# Substitutions in an antibody Fv against an HTH marR-type domain-containing protein

Target, an HTH marR-type domain-containing protein: MPQNDPHLFGRQLFHVSRAWRAELDRRLSHLGLSQARWQVLLTLARMKDQHPTQRELAQSVSVEGPTLARLLDGLEAQKLVRRVAVSEDRRAKRIMLTAAAGPLIEKIQAIADELREELLAGIDDSAIDICQQVHQKVLANLEKRGQ

Starting Fv (chains numbered sequentially; H: marks heavy, L: light, and target residues have no prefix): VH: DVQLQESGPSLVKPSQTLSLTCSVTGDSNTRGSRSWIRKFPGNRLEYMGYVKYDGSAYYNPSLKSRISITRDTSKNQYYLDLNSVTTEDTATYYCANGAMQYWGQGTLVTVSA VL: DIVLTQSPATLSVTPGNSVSLSCRASQSIGNNLHWYQQKSHESPRLLIKYTDTLESGIPSRFRGRGRGTRFRLSINSVETEDFGMYFCQQRYDPPKTFGGGTKLEIK

Co-folded model of the target and the binder:
């Protein structure tokens, strides 16, 4: 018999997201990666077949271009990513994971999957599906405002 | 209440395939990974592998090509097949969620002629 | 494979006393070390995850510490329900591996 308050919806969403990311970061702390760096690595892993440009990647991780450039410099120095010139647009580069990143990404994915299973335990699949539909609708409403 | 339950034969002959089923009873989130773990006589635990919801699997290299872990999402079940068993495969077999927080009761499988 | 060595193999204790169990990893595993309890005729029960985080419902008399290759599980004022086997587990590198266990028994 929950007393749900619509004014709490946005606050709860922010709090859940922040708490989830903080716990994942704590579990990943032994890998020597900042939260920003492992988020970039995970996003690239999801987009591996797309070979995104730096701009596309920045949009996907929701950071400004200069911030992403610094993150990629660090990851490139660690030999985890490389930048490849785009033949049709000589000013753009595509971002690729290296083979050396594979084992690290597997460790990150395993820990992320375990945390997700812990946090979603005891929640019915239908409830999760409804929650995702709500999030998608809110995102759609936000896009309408940008038009 | 949500429970994981192992089922299958308690006795298997050498060279045969050991086949076990893990069933989830009650309503629960069924979209997580599922793991198999076994405990040998003498209290040694071995992680065998897992299957993800999308069907991809990981297997302990010590089991090489003998092991298969699969699932049927429509039945909320997942399966362990271990081929070419020997007496050294005698153990209590457990299924668990991917984070190994929730374990089944375990089932003793004896491999004997 | 990462080998986890637990010591002692058996630990006898009078209820009310405190104990400490050791787990040593063959290489650094950061904080990715977990503790399980298994009583006779029961399934393993997760006690502690990521070195020092108690699983929900686990009494505060259990405490984990360590980093890298050396880890300990402490039980303050052992109670009669605490007797059984204790296993450490690493999830740092596949395959996930367990220690050989420590049997906690009544003295």
């Amino acid at each position: 018999m929950p007393q749900n308050d619509p004014h709490l919806f946005g606050r709860q969403l922010f709090h859940v997201s922040r708490a989830w990311r903080a716990e994942l970061d704590r579990r990943l702390s032994h890998l020597g990666l900042s939260q920003a760096r492992w988020q970039v690595l995970l996003t690239l892993a999801r987009m591996k077949d797309q070979h995104p440009t730096q701009r596309e990647l920045a949009q996907s991780v929701s950071v400004e271009g200069p911030t992403l450039a610094r993150l990629l410099d660090g990851l490139e120095a660690q030999k985890l990513v490389r930048r490849v010139a785009v033949s049709e647009d000589r000013r753009a580069k595509r971002i690729m994971l290296t083979a050396a990143a594979g084992p690290l990404i597997e460790k990150i994915q395993a820990i992320a999957d375990e945390l997700r299973e812990e946090l979603l335990a005891g929640i019915d699949d239908s409830a999760i599906d409804i929650c995702q539909q709500v999030h998608q609708k809110v995102l759609a409403n936000l896009e309408k405002r940008g038009q | 209440d949500v429970q994981l339950q192992e089922s299958g034969p308690s006795l298997v002959k050498p060279s045969q395939t050991l086949s076990l089923t893990c069933s989830v009873t009650g309503d629960s989130n069924t979209r997580g990974s599922r793991s198999w773990i076994r405990k040998f006589p003498g209290n040694r635990l071995e992680y065998m592998g897992y299957v993800k919801y999308d069907g991809s699997a990981y297997y302990n290299p010590s089991l090489k090509s003998r092991i298969s872990i699969t699932r049927d999402t429509s039945k909320n079940q997942y399966y362990l097949d271990l081929n070419s068993v020997t007496t050294e495969d005698t153990a209590t077999y457990y299924c668990a969620n991917g984070a190994m927080q929730y374990w089944g009761q375990g089932t003793l499988v004896t491999v004997s002629a | 494979d990462i080998v986890l060595t637990q010591s002692p193999a058996t630990l006898s204790v009078t209820p009310g006393n405190s104990v400490s169990l050791s787990c040593r990893a063959s290489q650094s595993i950061g904080n990715n070390l977990h503790w399980y309890q298994q009583k006779s005729h029961e399934s393993p029960r997760l006690l502690i995850k990521y070195t020092d985080t108690l699983e929900s419902g686990i009494p505060s008399r259990f405490r984990g510490r360590g980093r890298g290759t050396r880890f300990r599980l402490s039980i303050n004022s052992v109670e009669t329900e605490d007797f059984g086997m204790y296993f450490c587990q690493q999830r740092y590198d596949p395959p996930k591996t367990f220690g050989g266990g420590t049997k906690l028994e009544i003295k």

All structures and binding effects described here are computed predictions, not measurements.

## 1. H:D27S and H:R31G

H:D27 grazes D124, while H:R31, also in CDR-H1, forms salt bridges with D125 and D129. Computed binding holds level, so the starting design remains the incumbent. Glycine gives up both bridges, but new hydrogen bonds from H:S28 and H:N29 may compensate.

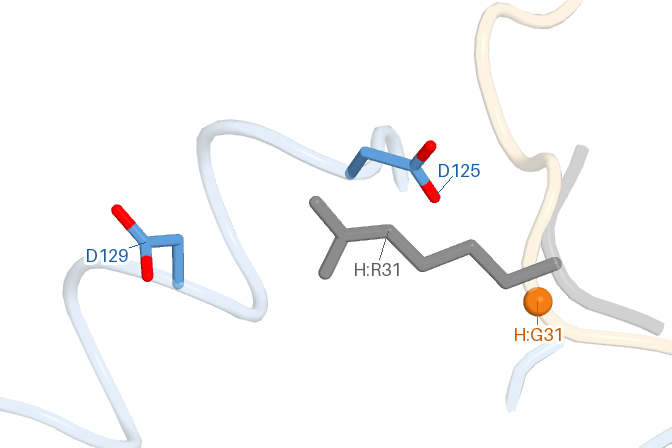
H:R31G beside D125 and D129, with the old side chain gray, the new residue orange and the target blue. In every panel, a dashed line is a polar contact in that particular model; the description keeps to bonds found in a majority of the models.

## 2. L:Y92R

L:Y92 in CDR-L3 rests against H30. The mutant is predicted to bind better and becomes the incumbent. Arginine keeps that packing and adds a hydrogen bond to H30. The pose also shifts, bringing H:Y50 and H:K52 against D113, so the gain may reflect repositioning.

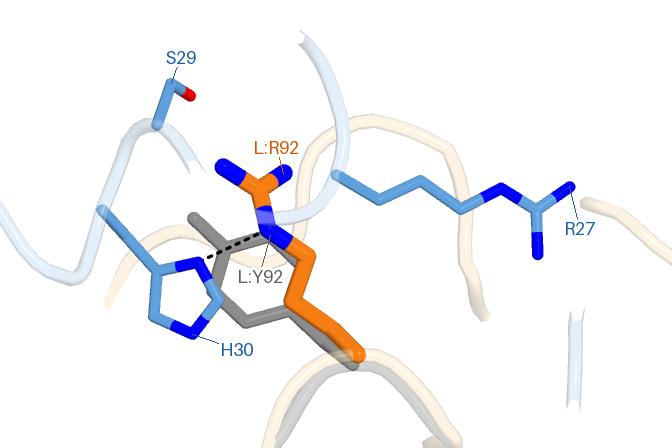
L:Y92R near R27, S29 and H30, with the old binder overlaid on the new pose.

## 3. H:K52H and L:R91Q

H:K52 in CDR-H2 pairs with D113 near the like-charged R116, and L:R91 in CDR-L3 pairs with E114. Computed binding drops sharply, and the incumbent stays. No reliable pose emerges. Removing positive charges opposite an acidic helix plausibly hurts, though neither substitution is isolated.

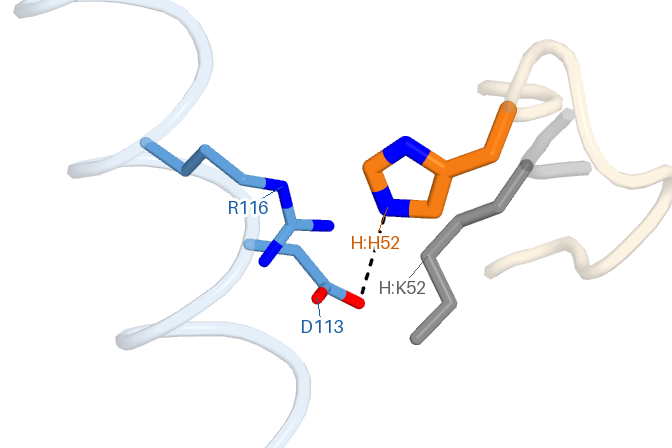
H:K52H with D113 and R116.

## 4. H:N29Y and L:Y50W

H:N29 in CDR-H1 brushes L120, I123 and D125; L:Y50 in CDR-L2 hydrogen-bonds to R27 and E118. The pair badly underperforms in silico and is dropped. The complex cannot be modelled confidently, so added bulk and the lost tyrosine hydroxyl are only candidate causes.

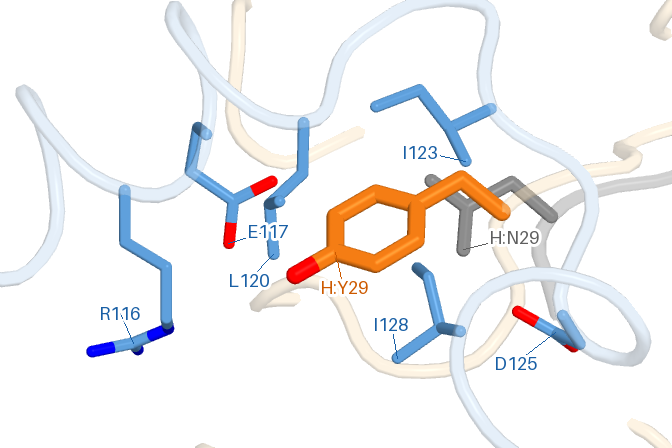
H:N29Y among L120, I123, D125 and their neighbours.

## 5. H:R31S

In the incumbent, H:R31 lies against D125 and bridges to D129. The modelled interaction gets much weaker, so arginine stays. The Fv adopts a different pose, with serine hydrogen-bonding to H30 and the R27 backbone. Arginine may help anchor the loop, but only in some contexts, since mutant 1 tolerates glycine.

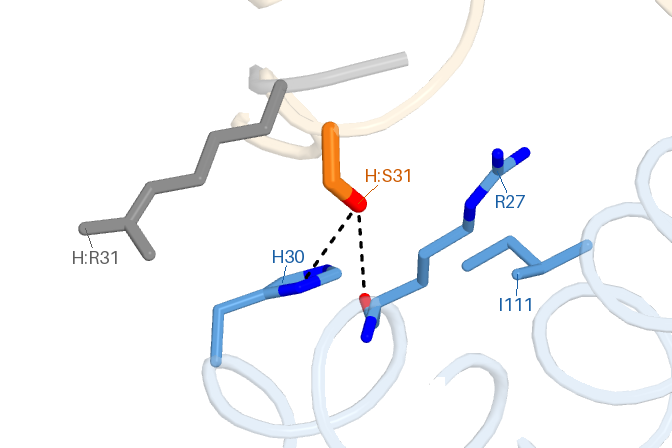
H:R31S with R27, H30 and I111, the old binder overlaid on the new pose.

## 6. H:R31H and H:K52E

H:R31 and H:K52 form salt bridges with D129 and D113, respectively. This mutant is predicted to bind far worse and is set aside. It has no dependable pose. Glutamate may repel D113, while mostly neutral histidine probably replaces arginine poorly.

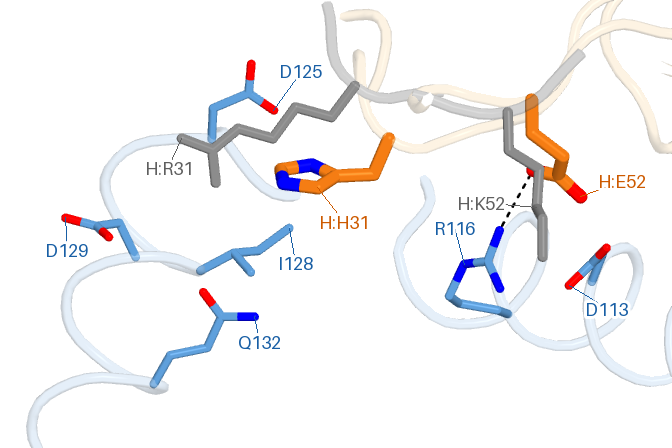
H:K52E and H:R31H with D113, R116, D125 and D129.

## 7. L:R91I

L:R91 pairs its charge with E114. Computed binding goes down steeply, and the incumbent stands. No convincing placement is found. Branched, nonpolar isoleucine offers a carboxylate no partner, suggesting that arginine's charge or reach matters here.

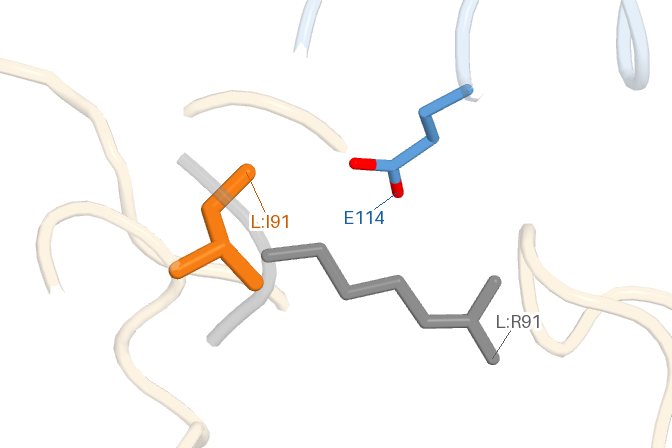
L:R91I beside E114.

## 8. L:D93K

L:D93 in CDR-L3 packs against and hydrogen-bonds to H30, and forms a salt bridge with K107. The modelled interaction becomes far weaker, so aspartate is kept. The pose is unresolved, but lysine would probably turn attraction to K107 into repulsion.

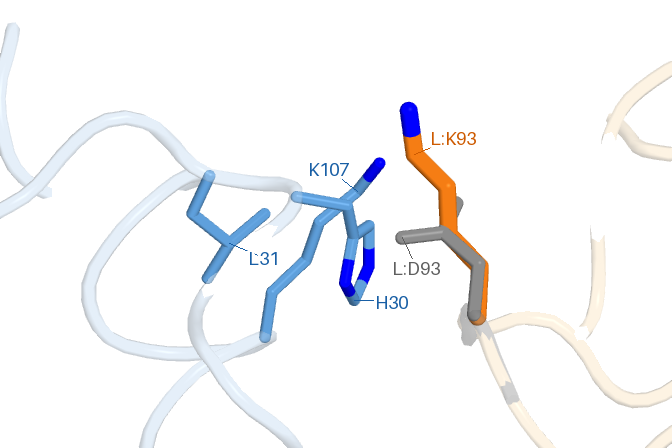
L:D93K overlaid on the earlier pose, with H30, L31 and K107.

## 9. H:K52Y and L:Y50R

H:K52 bridges to D113, and L:Y50 contacts R27 and E118. Predicted binding is about the same, leaving the incumbent in place. Both new side chains only skim the target, and L:R91 loses its E114 bridge. An added H:R31 bridge to D125 and an L:R92 hydrogen bond to S29 may offset these losses.

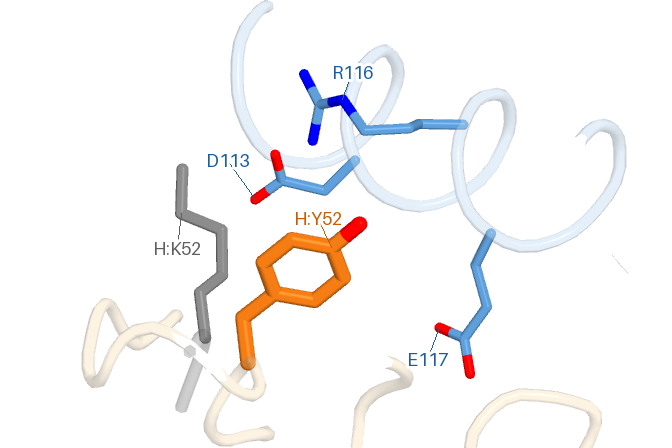
H:K52Y with D113, R116 and E117.

## 10. H:S28N and H:Y58T

H:S28 in CDR-H1 hydrogen-bonds to D124; H:Y58 in CDR-H2 covers A110. The mutant heavily underperforms in silico and is discarded. Asparagine contacts D124 and the D125 backbone, but threonine makes no lasting contact. In the shifted pose, H:Y50 and H:K52 stop packing against D113, a possible source of the loss.

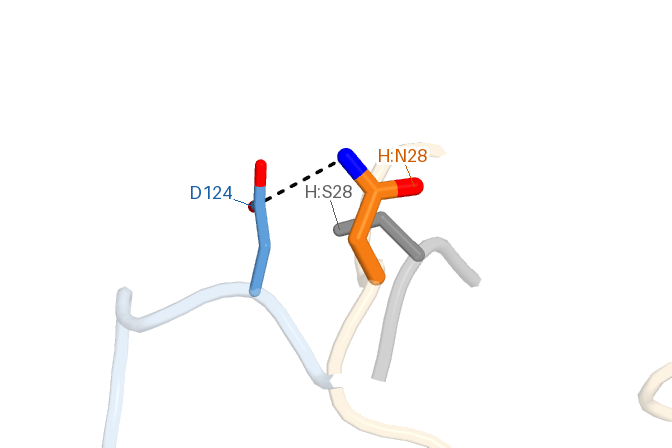
H:S28N beside D124.

## 11. H:Y50Q

H:Y50 in CDR-H2 lies against D113 and hydrogen-bonds to it. With glutamine, computed binding falls a long way, so tyrosine remains. Glutamine finds no steady partner, the pose shifts and H:K52 also loses D113. The rigid ring probably helps seat this loop on the helix.

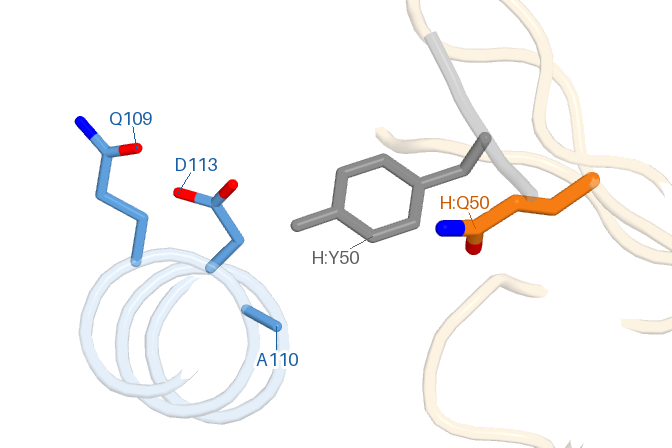
H:Y50Q with Q109, A110 and D113.

## 12. H:K52T and H:G98L

H:K52 sits by both D113 and R116, while H:G98 in CDR-H3 hardly reaches E114 and E117. The modelled interaction gets stronger, and both substitutions are carried forward. Leucine packs against D113, E114 and E117, threonine touches only lightly, and H:R31 gains a bridge to D125. Filling space and easing repulsion from R116 could both contribute.

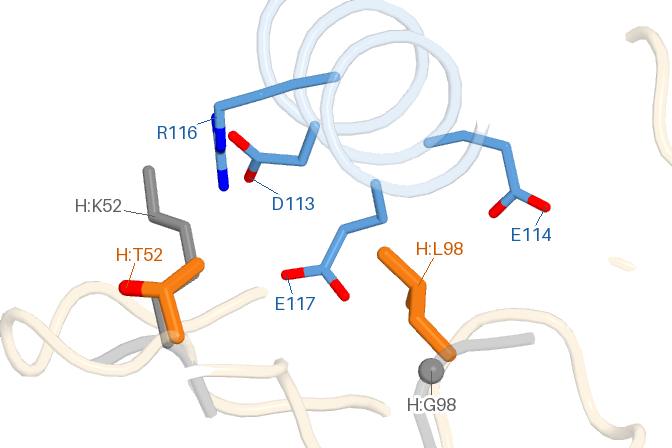
H:G98L and H:K52T with D113, E114, R116 and E117.

## 13. H:G32K and L:P94Q

H:G32 in CDR-H1 grazes E117; L:P94 in CDR-L3 nestles against K107, A110 and I111. The pair is predicted to bind much worse and is not kept. Lysine gains no salt bridge, glutamine packs only against A110, and L:D93 loses its hydrogen bond to H30. Losing proline's fit or glycine's flexibility may be responsible.

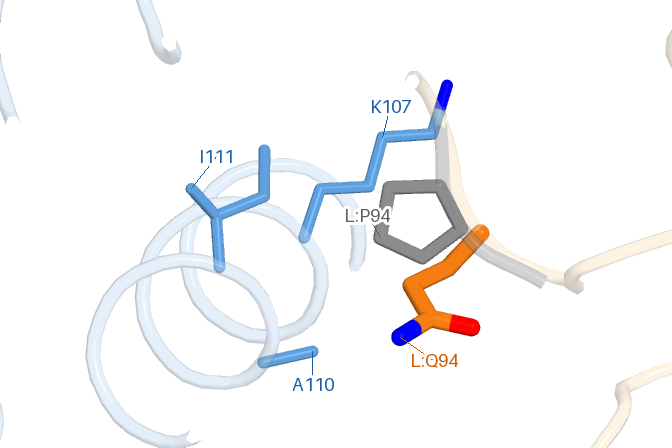
L:P94Q with K107, A110 and I111.

## 14. H:S33A and H:A99L

H:S33 in CDR-H1 hydrogen-bonds to E117 through backbone and side chain; H:A99 in CDR-H3 has no stable contact. Computed binding goes up, making this the incumbent. Alanine retains the backbone bond, and leucine lies across E114, E117 and E118. The added packing likely outweighs the lost serine bond, though the substitutions are not tested separately.

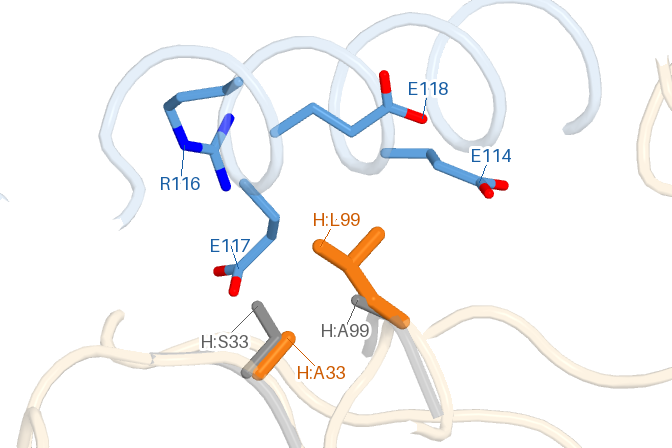
H:A99L and H:S33A with E114, R116, E117 and E118.

## 15. L:R92Y

L:R92 packs against H30 and now hydrogen-bonds to it only through its own backbone. The reversion performs about equally in silico, and the incumbent is retained. Tyrosine makes the same contacts, suggesting that arginine's earlier advantage depends on the surrounding interface.

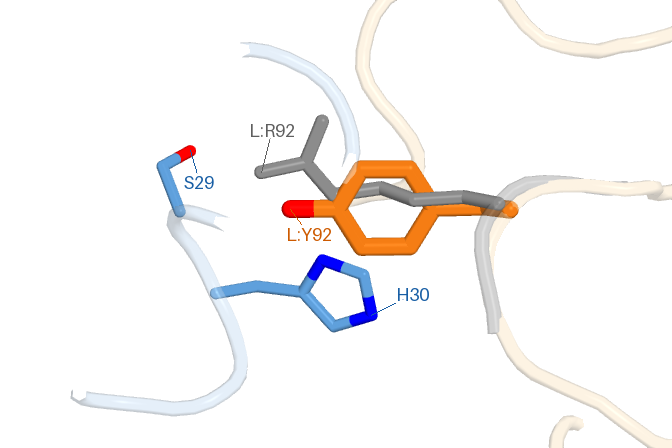
L:R92Y with S29 and H30.

## The resulting design and what the target wants

Mutant 14 is the overall best, carrying L:Y92R, H:K52T, H:G98L, H:S33A and H:A99L. It has a confidently modelled interface and is predicted to bind far better than the start.

Final Fv: VH: DVQLQESGPSLVKPSQTLSLTCSVTGDSNTRGARSWIRKFPGNRLEYMGYVTYDGSAYYNPSLKSRISITRDTSKNQYYLDLNSVTTEDTATYYCANLLMQYWGQGTLVTVSA VL: DIVLTQSPATLSVTPGNSVSLSCRASQSIGNNLHWYQQKSHESPRLLIKYTDTLESGIPSRFRGRGRGTRFRLSINSVETEDFGMYFCQQRRDPPKTFGGGTKLEIK

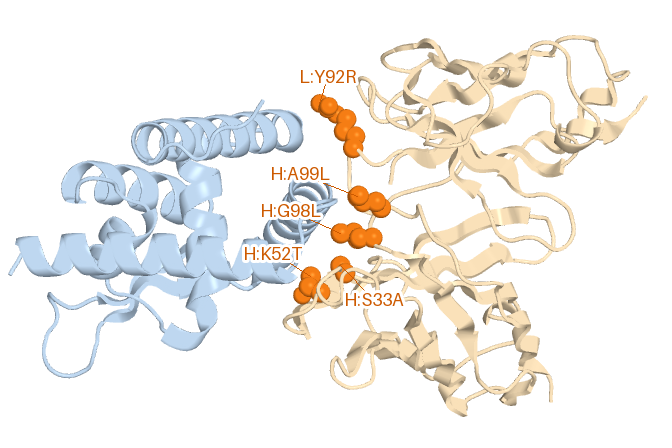
The final complex, with the target pale blue, the binder pale orange and changed side chains as orange spheres.

The predictions favor a binder that combines packing with complementary charge along the acidic helix from D113 to E118. Leucines at H:98 and H:99, each introduced with a partner substitution, cover this stretch, while L:R91 and L:K96 pair with E114. Tyrosine suits H:50 against D113, and H:33 can hold E117 by its backbone alone. On the flanks, the models prefer arginine at H:31 for D125 and D129, and aspartate at L:93 for K107. H:52 need not be positive, and L:92 accepts arginine or tyrosine in the final setting.

The predictions disfavor serine at H:31, glutamine at H:50, isoleucine at L:91 and charge reversal at L:93. Paired substitutions argue more tentatively against giving up the packing of H:Y58 and L:P94 around A110.